The target is a nuclear transport factor 2 family protein from Streptomycetaceae.

Target sequence: MPPPGSGPAADPLIQQALDQASTRDLPADEEQRLLDLGRTAWLGETAGYSQVRIQAATARRDNTPAVDPHAQHPLRAVVRLVWAGADPAGTFLDGRTATVTFAQNGDRSWTRIS

Starting antibody Fv, numbered sequentially along each chain: VH: QVQLKESGPGLVAPSQSLSITCTVSGFSLTQYAVNWVRQPPGKGLEWLGMILYAGLTLYNSALKSRLSISKDNSKSQVFLKMNSLHTDDTARYYCARLSNGAFDYWGQGTTLTVSS VL: DIQMTQSPASLSASVGETVTITCRASGNIKNILAWYQQKQGKSPQLLVYYADKLADGVPSRFSGSGSGTQYSLKINSLQPEDFGSYYCQHSLRAPFTFGGGTKLEIK

Folding the sequences together gives this model.
Amino acid sequence: MPPPGSGPAADPLIQQALDQASTRDLPADEEQRLLDLGRTAWLGETAGYSQVRIQAATARRDNTPAVDPHAQHPLRAVVRLVWAGADPAGTFLDGRTATVTFAQNGDRSWTRIS
Amino acid sequence: QVQLKESGPGLVAPSQSLSITCTVSGFSLTQYAVNWVRQPPGKGLEWLGMILYAGLTLYNSALKSRLSISKDNSKSQVFLKMNSLHTDDTARYYCARLSNGAFDYWGQGTTLTVSS
Amino acid sequence: DIQMTQSPASLSASVGETVTITCRASGNIKNILAWYQQKQGKSPQLLVYYADKLADGVPSRFSGSGSGTQYSLKINSLQPEDFGSYYCQHSLRAPFTFGGGTKLEIK
Repeated sequence: MPPPGSGPAADPLIQQALDQASTRDLPADEEQRLLDLGRTAWLGETAGYSQVRIQAATARRDNTPAVDPHAQHPLRAVVRLVWAGADPAGTFLDGRTATVTFAQNGDRSWTRIS
Repeated sequence: QVQLKESGPGLVAPSQSLSITCTVSGFSLTQYAVNWVRQPPGKGLEWLGMILYAGLTLYNSALKSRLSISKDNSKSQVFLKMNSLHTDDTARYYCARLSNGAFDYWGQGTTLTVSS
Repeated sequence: DIQMTQSPASLSASVGETVTITCRASGNIKNILAWYQQKQGKSPQLLVYYADKLADGVPSRFSGSGSGTQYSLKINSLQPEDFGSYYCQHSLRAPFTFGGGTKLEIK
């Protein structure tokens, strides 16, 4: 059984820490959709890694000001992830971090922007 | 072999800040969480907070406004900072490694006395 | 937050006796419960993790049991080196609260 400070046993503590690092500010259904989208988007970035697992994730509004002050700013969101995986050299690490950013389209769907 | 060792100032005046360093060996801070625990003289153990291997922190809510935990993975060091000290903060301060839902290795502890 | 209530606060016993220390959690901690021994002037040492699993090097006269909210540490055939303080702790979720401790004194 892996130690609670590593592997799957640590995932609830990592999720607790992510949850507490910022205040929920999205409707629950949008939050869940963004979490699903963020997981899918990041898993697509992990080509060449093995034993990949998302340990925890949060979705929050991104209130970063847009560069163009005259533009209407679409609703943005950030998905923060903590994940585990072995890199192509075979080094396995828990606790890797990632961020995926989305902008909401006019039909209320989300498009990844970074 | 796994070891943890705390290093701190010993004596500090009220209202000042505490800074304690936990130096670890025999394991990587990228694989294990480290916890801070204190024990006032003649009293029980009080959990202060932890830093997870991903760098995320959790704190005892009663102390959260005064506590900061950080680390330097390359130096194998974890840092505890506590602001606005009171005489009630007099205690022995320990760092400990979390494994299997428990603290399997502890440092020897370092004593902090807060006195005017 | 989950509170741990430990009893008794102090206990006197003779070498060779069997003693039991109990710990009650204010909510279900799903067997994520540890026991520590602390000898005078020393750091705590892990005895039991996950409620009933002995840490490496711990004598078999120590045993942990329990589930849900009720947990116990049993010491069979008490030895002189067993005197000291004992603490339970849960680590289901932060904060990782300790019981108030039990001071075990050898008659």

All structures and effects described here are computational predictions, assessed at the binding interface rather than measured.

## Variant 1: VH Leu52, VL Tyr50

VH leucine 52 to asparagine is paired with VL tyrosine 50 to phenylalanine. Leu52, in CDR-H2, rests on the target's helical Leu13 and Ile14, while Tyr50 has no consistent contact. The pair is predicted to diminish binding sharply, and no reliable complex emerges. A polar amide probably suits this hydrophobic patch poorly, though neither mutation is tested alone.

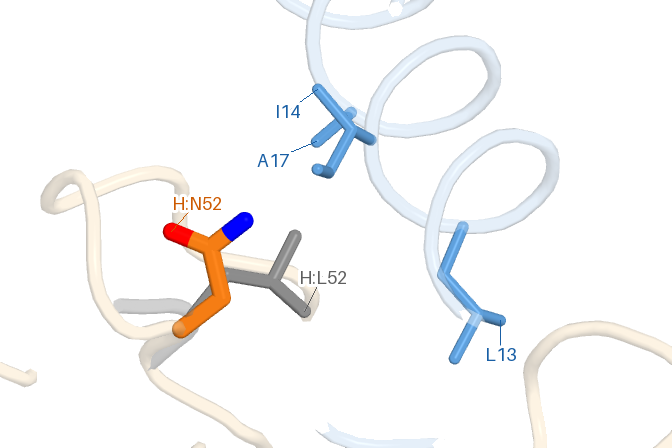
VH leucine 52 to asparagine is overlaid on the earlier pose beside target Leu13, Ile14 and Ala17, with the old side chain gray, the new one orange and the target blue. Throughout, dashed lines are the polar contacts of just the one model drawn; the discussion ignores those that don't recur across predictions.

## Variant 2: VH Leu52 and Ser99

VH leucine 52 to proline comes with VH serine 99 to threonine. Leu52 covers target Leu13 and Ile14, and Ser99 only grazes target Pro4 and Gly5. This variant is predicted to bind far more weakly, with its placement uncertain. Proline may lack leucine's reach and distort the loop, but Thr99 could also contribute.

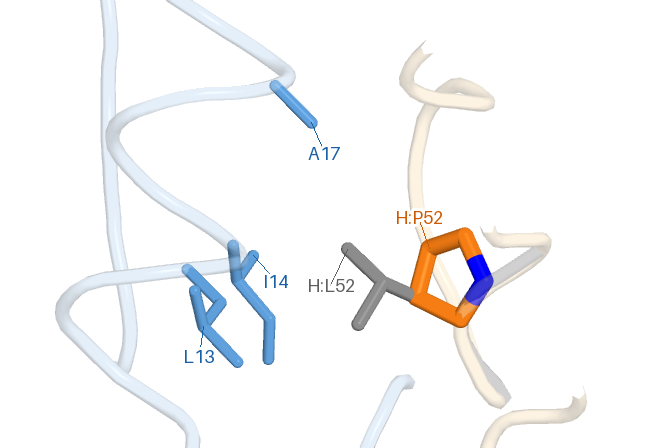
VH leucine 52 to proline is overlaid on the earlier pose near target Leu13, Ile14 and Ala17.

## Variant 3: VH Ala33 and Tyr53

The mutations are VH alanine 33 to isoleucine and VH tyrosine 53 to asparagine. Ala33 makes no lasting contact. Tyr53 lies against target Ser6, Ala10, Ile14, Asp94 and Gly95 and hydrogen-bonds to Gln55. Together they are predicted to boost binding, and this becomes the running best.

Ile33 packs against target Ser6 and forms a backbone hydrogen bond to it, while Asn53 bonds to target Asp94. VH Gln31 gains contacts with target Ser6, Phe92 and Leu93. A firmer hold on the target's N-terminal loop may explain the gain, but neither mutation can take sole credit.

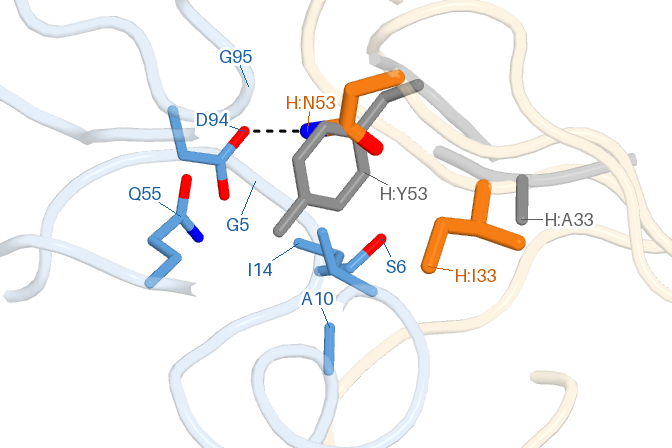
VH alanine 33 to isoleucine and tyrosine 53 to asparagine appear with target residues including Ser6, Ile14, Gln55 and Asp94.

## Variant 4: VH Leu58 and Asn100

VH leucine 58 to isoleucine joins VH asparagine 100 to leucine. Leu58 sits on target Gln16 and Ala17, and Asn100 shares a main-chain hydrogen bond with target Ser6. Predicted binding falls steeply, leaving no trustworthy pose. Isoleucine's earlier branching may fit the helix badly, or Leu100 may unsettle CDR-H3.

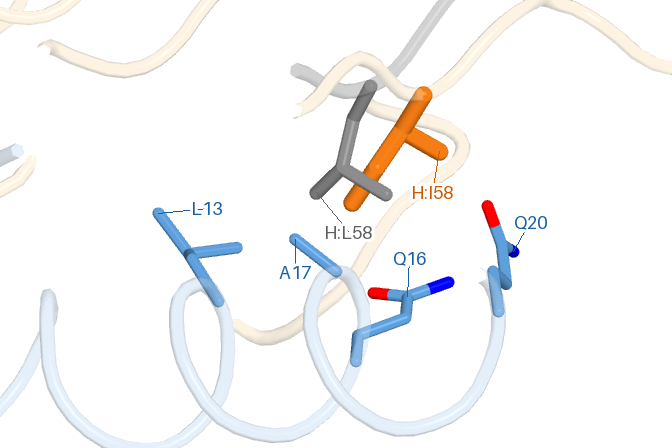
VH leucine 58 to isoleucine is shown by target Leu13, Gln16, Ala17 and Gln20.

## Variant 5: VH Leu98

VH leucine 98 to lysine alters a CDR-H3 residue with a backbone hydrogen bond to target Ser6. It is predicted to diminish binding greatly. Lys98 leans on target Leu13 instead, VH Tyr32 loses its bond to target Gly5, and VH Gln31 leaves target Phe92 and Leu93. A charge beside the hydrophobic helix face probably disturbs the surrounding fit.

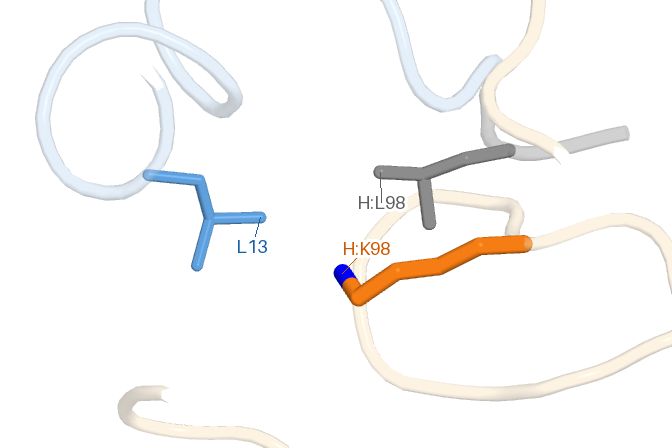
VH leucine 98 to lysine is drawn with target Leu13.

## Variant 6: VH Leu58

VH leucine 58 to aspartate replaces the side chain covering target Gln16 and Ala17. The variant is predicted to bind much more weakly and cannot be placed reliably. A short, charged group is likely a poor substitute for nonpolar packing.

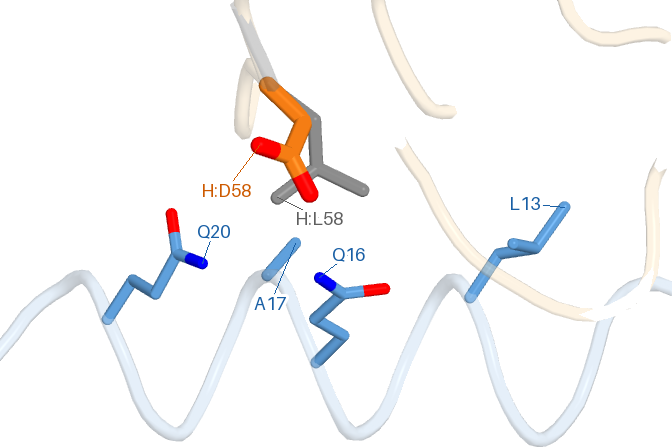
VH leucine 58 to aspartate is overlaid on the earlier pose near target Gln16 and Ala17.

## Variant 7: VH Leu56 and Gly101

VH leucine 56 to serine accompanies VH glycine 101 to glutamate. Leu56 contacts target Ala17 and Leu18, while Gly101 brushes target Ala9. The combination is predicted to diminish binding severely, and no dependable structure results. Serine may leave the helix uncovered, or glutamate may crowd Ala9.

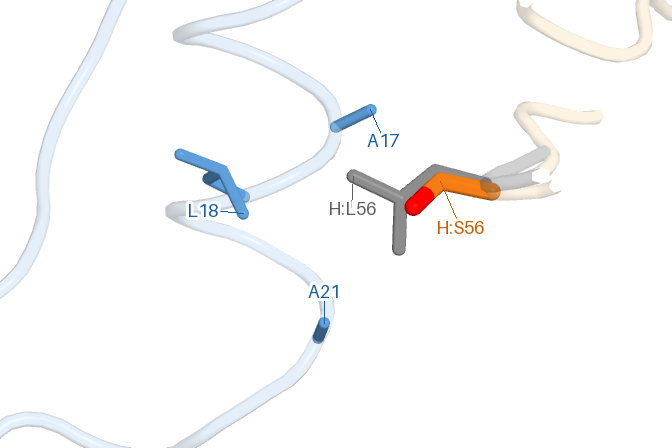
VH leucine 56 to serine is overlaid on the earlier pose beside target Ala17, Leu18 and Ala21.

## Variant 8: VH Leu58

VH leucine 58 to phenylalanine puts a ring where leucine meets target Gln16 and Ala17. Binding is predicted to be far weaker, with no convincing pose. Alongside the isoleucine and aspartate variants, this suggests the site needs leucine's shape as well as its hydrophobicity.

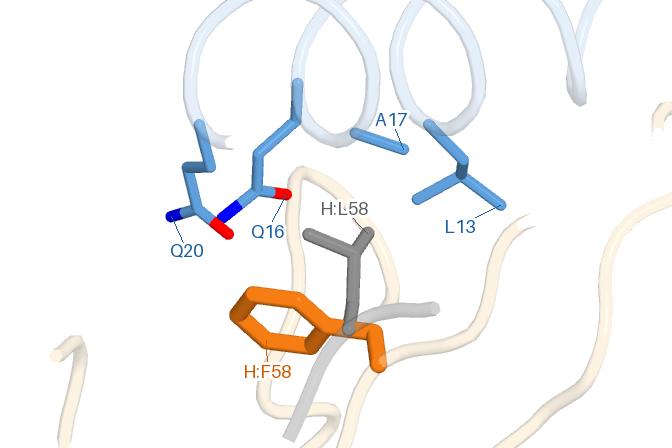
VH leucine 58 to phenylalanine appears with target Leu13, Gln16, Ala17 and Gln20.

## Variant 9: VH Asn53, VL Arg93

VH asparagine 53 to arginine is combined with VL arginine 93 to glutamine. Asn53 hydrogen-bonds to target Asp94, and Arg93 skims target Leu13 and Gln16. The result is predicted to bind much more weakly.

Arg53 forms a salt bridge with Asp94 and touches target Ser6, while Gln93 remains peripheral. However, the antibody shifts, and VH Gln31 loses target Ser6, Phe92 and Leu93. Accommodating the long arginine may cost more than the salt bridge returns, though its effect is not isolated.

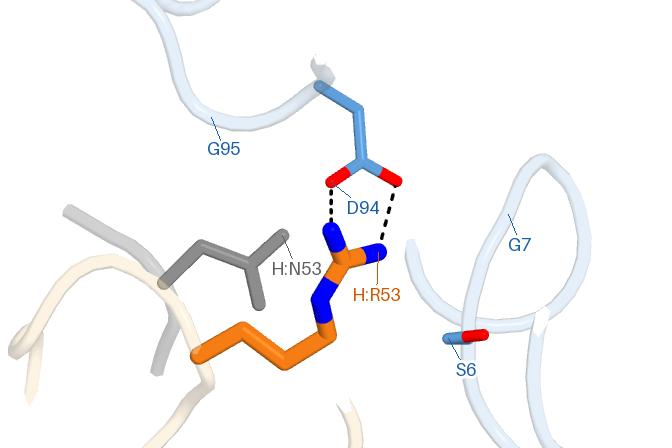
VH asparagine 53 to arginine is shown with target Ser6, Gly7, Asp94 and Gly95.

## Variant 10: VL Phe96

VL phenylalanine 96 to tyrosine adds a hydroxyl to the CDR-L3 ring resting on target Leu13. This is predicted to diminish binding. Tyr96 still meets Leu13, but the pose moves. VH Ala54 picks up target Val82 and Gly95, while VH Gln31 loses target Phe92 and Leu93 and VH Tyr32 loses its bond to target Gly5. The hydroxyl probably fits poorly in this nonpolar spot.

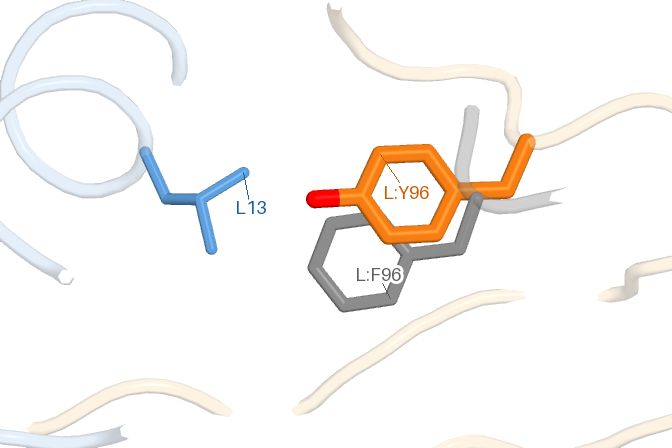
VL phenylalanine 96 to tyrosine is drawn beside target Leu13.

## Variant 11: VH Leu56

VH leucine 56 to methionine changes the side chain on target Ala17 and Leu18. Predicted binding is essentially unchanged, so the running best keeps leucine. Met56 retains both contacts, although VH Leu52 slips off target Leu13. Another flexible, nonpolar residue appears to serve here.

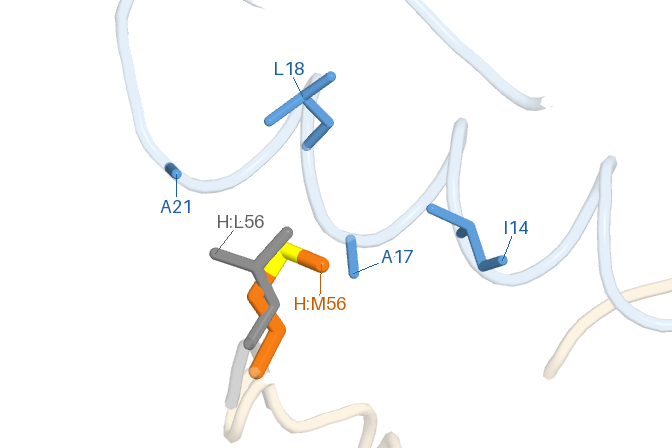
VH leucine 56 to methionine appears with target Ile14, Ala17, Leu18 and Ala21.

## Variant 12: VH Gln31

VH glutamine 31 to asparagine shortens a CDR-H1 residue that hydrogen-bonds to the backbones of target Ser6 and Phe92 and lies against Leu93. The variant is predicted to bind more tightly and becomes the running best. Asn31 keeps only the main-chain bond to Ser6. The contacts do not explain the gain, but the links to Phe92 and Leu93 seem dispensable.

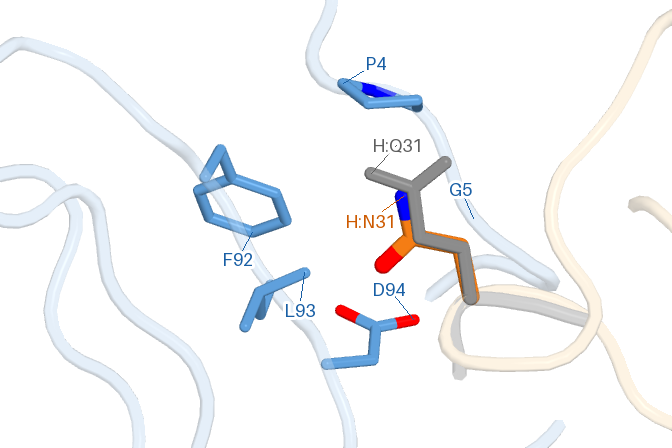
VH glutamine 31 to asparagine is shown with target Pro4, Gly5, Phe92, Leu93 and Asp94.

## Variant 13: VL Leu92

VL leucine 92 to isoleucine affects a residue in faint contact with target Pro12 and Leu13. It is predicted to bind about as well and is not kept. Ile92 is equally peripheral, which probably explains the tolerance. Elsewhere, VH Asn31 bonds to the backbone of target Asp94, and VH Asn53 moves from Asp94 to Gly95.

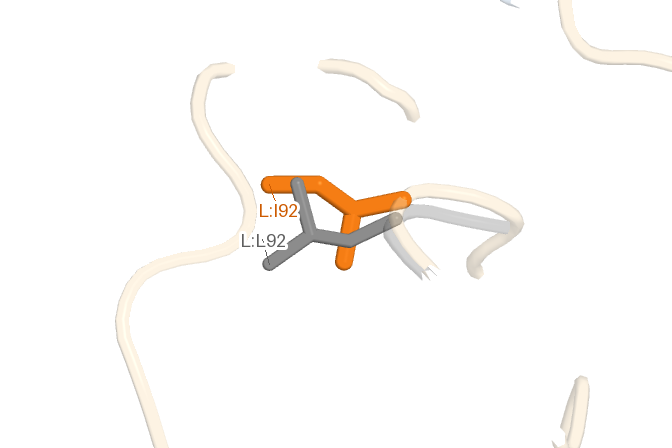
VL leucine 92 to isoleucine is shown with no target residue near enough to draw.

## Variant 14: VH Asn53

VH asparagine 53 to tyrosine restores the starting residue where asparagine now rests against target Asp94. The mutation is predicted to boost binding and joins the running best. Tyr53 packs against target Ile14, Asp94 and Gly95, and hydrogen-bonds to Asp94 and the Ser6 backbone. It likely helps by bridging the target's loop, helix and strand. This hints that Ile33 drove the gain in variant 3, although VH position 31 has changed since.

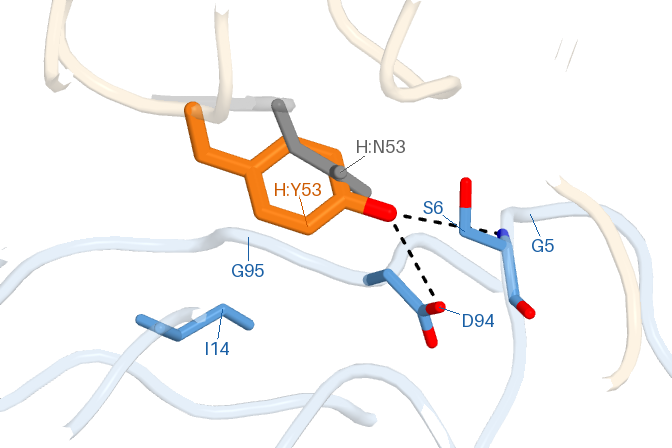
VH asparagine 53 to tyrosine appears with target Gly5, Ser6, Ile14, Asp94 and Gly95.

## Variant 15: VH Asn100 and Phe103

VH asparagine 100 to aspartate comes with VH phenylalanine 103 to leucine. Asn100 bonds to target Ser6 through the main chain, and Phe103 has no regular target contact. Predicted binding holds level, and neither mutation is kept. Asp100 preserves the bond and Leu103 stays clear of the target, so the interface appears little altered.

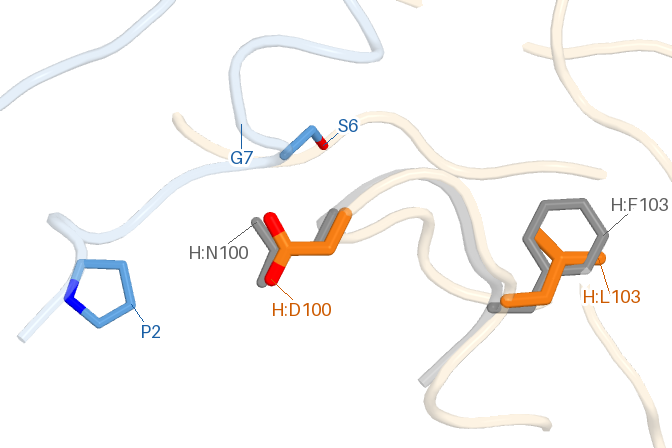
VH asparagine 100 to aspartate and phenylalanine 103 to leucine are shown with target Pro2, Ser6 and Gly7.

## Variant 16: VH Asn100

VH asparagine 100 to aspartate is now tried alone, at the main-chain link to target Ser6. It is predicted to leave binding about the same, and the running best stands. The bond persists, probably because it uses backbone atoms and the two side chains are similar in shape. By comparison, Leu103 contributes little to variant 15.

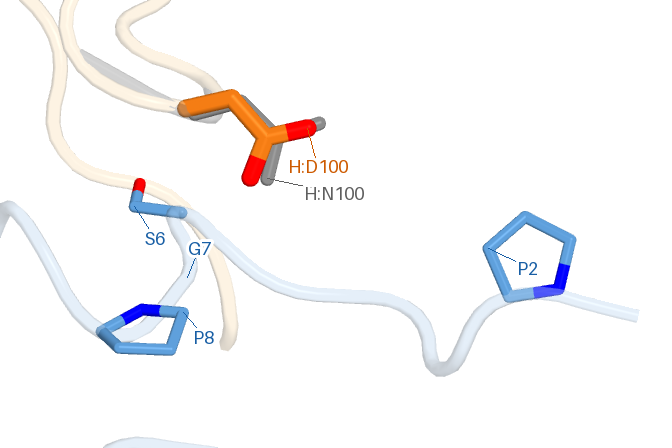
VH asparagine 100 to aspartate is drawn with target Pro2, Ser6, Gly7 and Pro8.

## Variant 17: VH Tyr53

VH tyrosine 53 to valine replaces the ring spanning target Ser6, Ile14, Asp94 and Gly95. The variant is predicted to bind more weakly and is dropped. Val53 touches only Gly95, apparently lacking both the reach and the hydrogen-bonding group to do more.

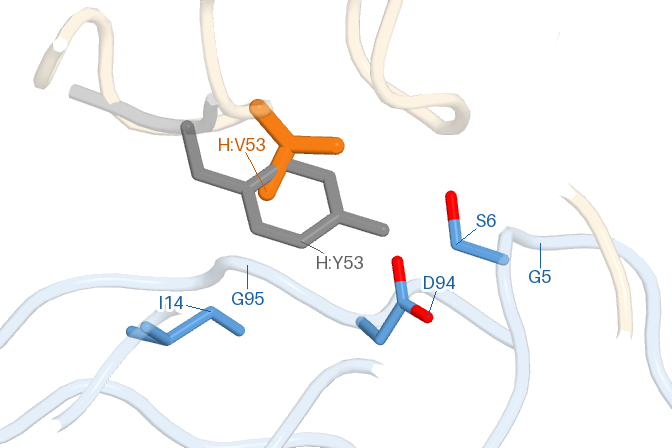
VH tyrosine 53 to valine appears with target Gly5, Ser6, Ile14, Asp94 and Gly95.

## The final design

Variant 14 is the best overall. It differs from the start by VH glutamine 31 to asparagine and VH alanine 33 to isoleucine, and is predicted to bind far more tightly, with a confidently modelled interface.

Final sequence: VH: QVQLKESGPGLVAPSQSLSITCTVSGFSLTNYIVNWVRQPPGKGLEWLGMILYAGLTLYNSALKSRLSISKDNSKSQVFLKMNSLHTDDTARYYCARLSNGAFDYWGQGTTLTVSS VL: DIQMTQSPASLSASVGETVTITCRASGNIKNILAWYQQKQGKSPQLLVYYADKLADGVPSRFSGSGSGTQYSLKINSLQPEDFGSYYCQHSLRAPFTFGGGTKLEIK

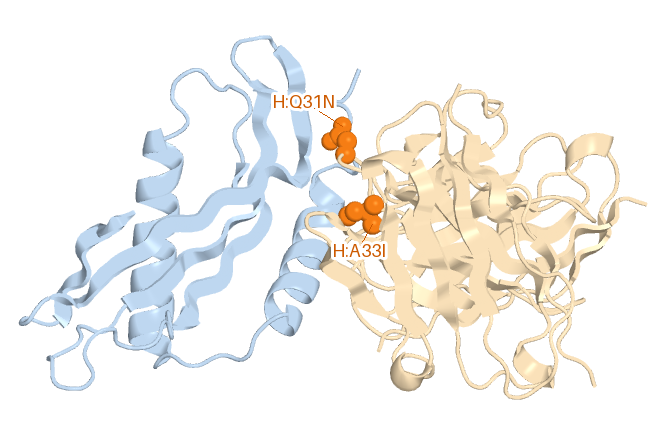
The whole final complex shows the target in pale blue, the antibody in pale orange and the side chains that differ from the start as orange spheres.

## What the predictions favor

On the target's helix, the predictions favor closely fitted nonpolar side chains. VH Met50, VH Leu52 and VL Phe96 surround target Leu13, with Leu52 also reaching Ile14 and Ala17. VH Leu58 covers target Gln16 and Ala17, and leucine or methionine at VH 56 covers Ala17 and Leu18. VL Tyr50 rests on target Ala9, and VL Ala94 makes a backbone hydrogen bond to Gln16.

The target's N-terminal loop is held largely by hydrogen bonds involving backbone atoms, from VH Tyr32 to Gly5 and from VH Ile33, Leu98 and Asn100 to Ser6. Asparagine is preferred to glutamine at VH 31, and VH 100 also accepts aspartate. At VH 53, tyrosine is favored for linking this loop to target Ile14, Asp94 and Gly95.

The predictions argue against a charge or aromatic ring at VH 58, lysine at VH 98, a hydroxyl on VL Phe96 and valine at VH 53. Asparagine or proline at VH 52, arginine at VH 53, serine at VH 56 and isoleucine at VH 58 also look unfavorable, though each is tested only alongside another mutation.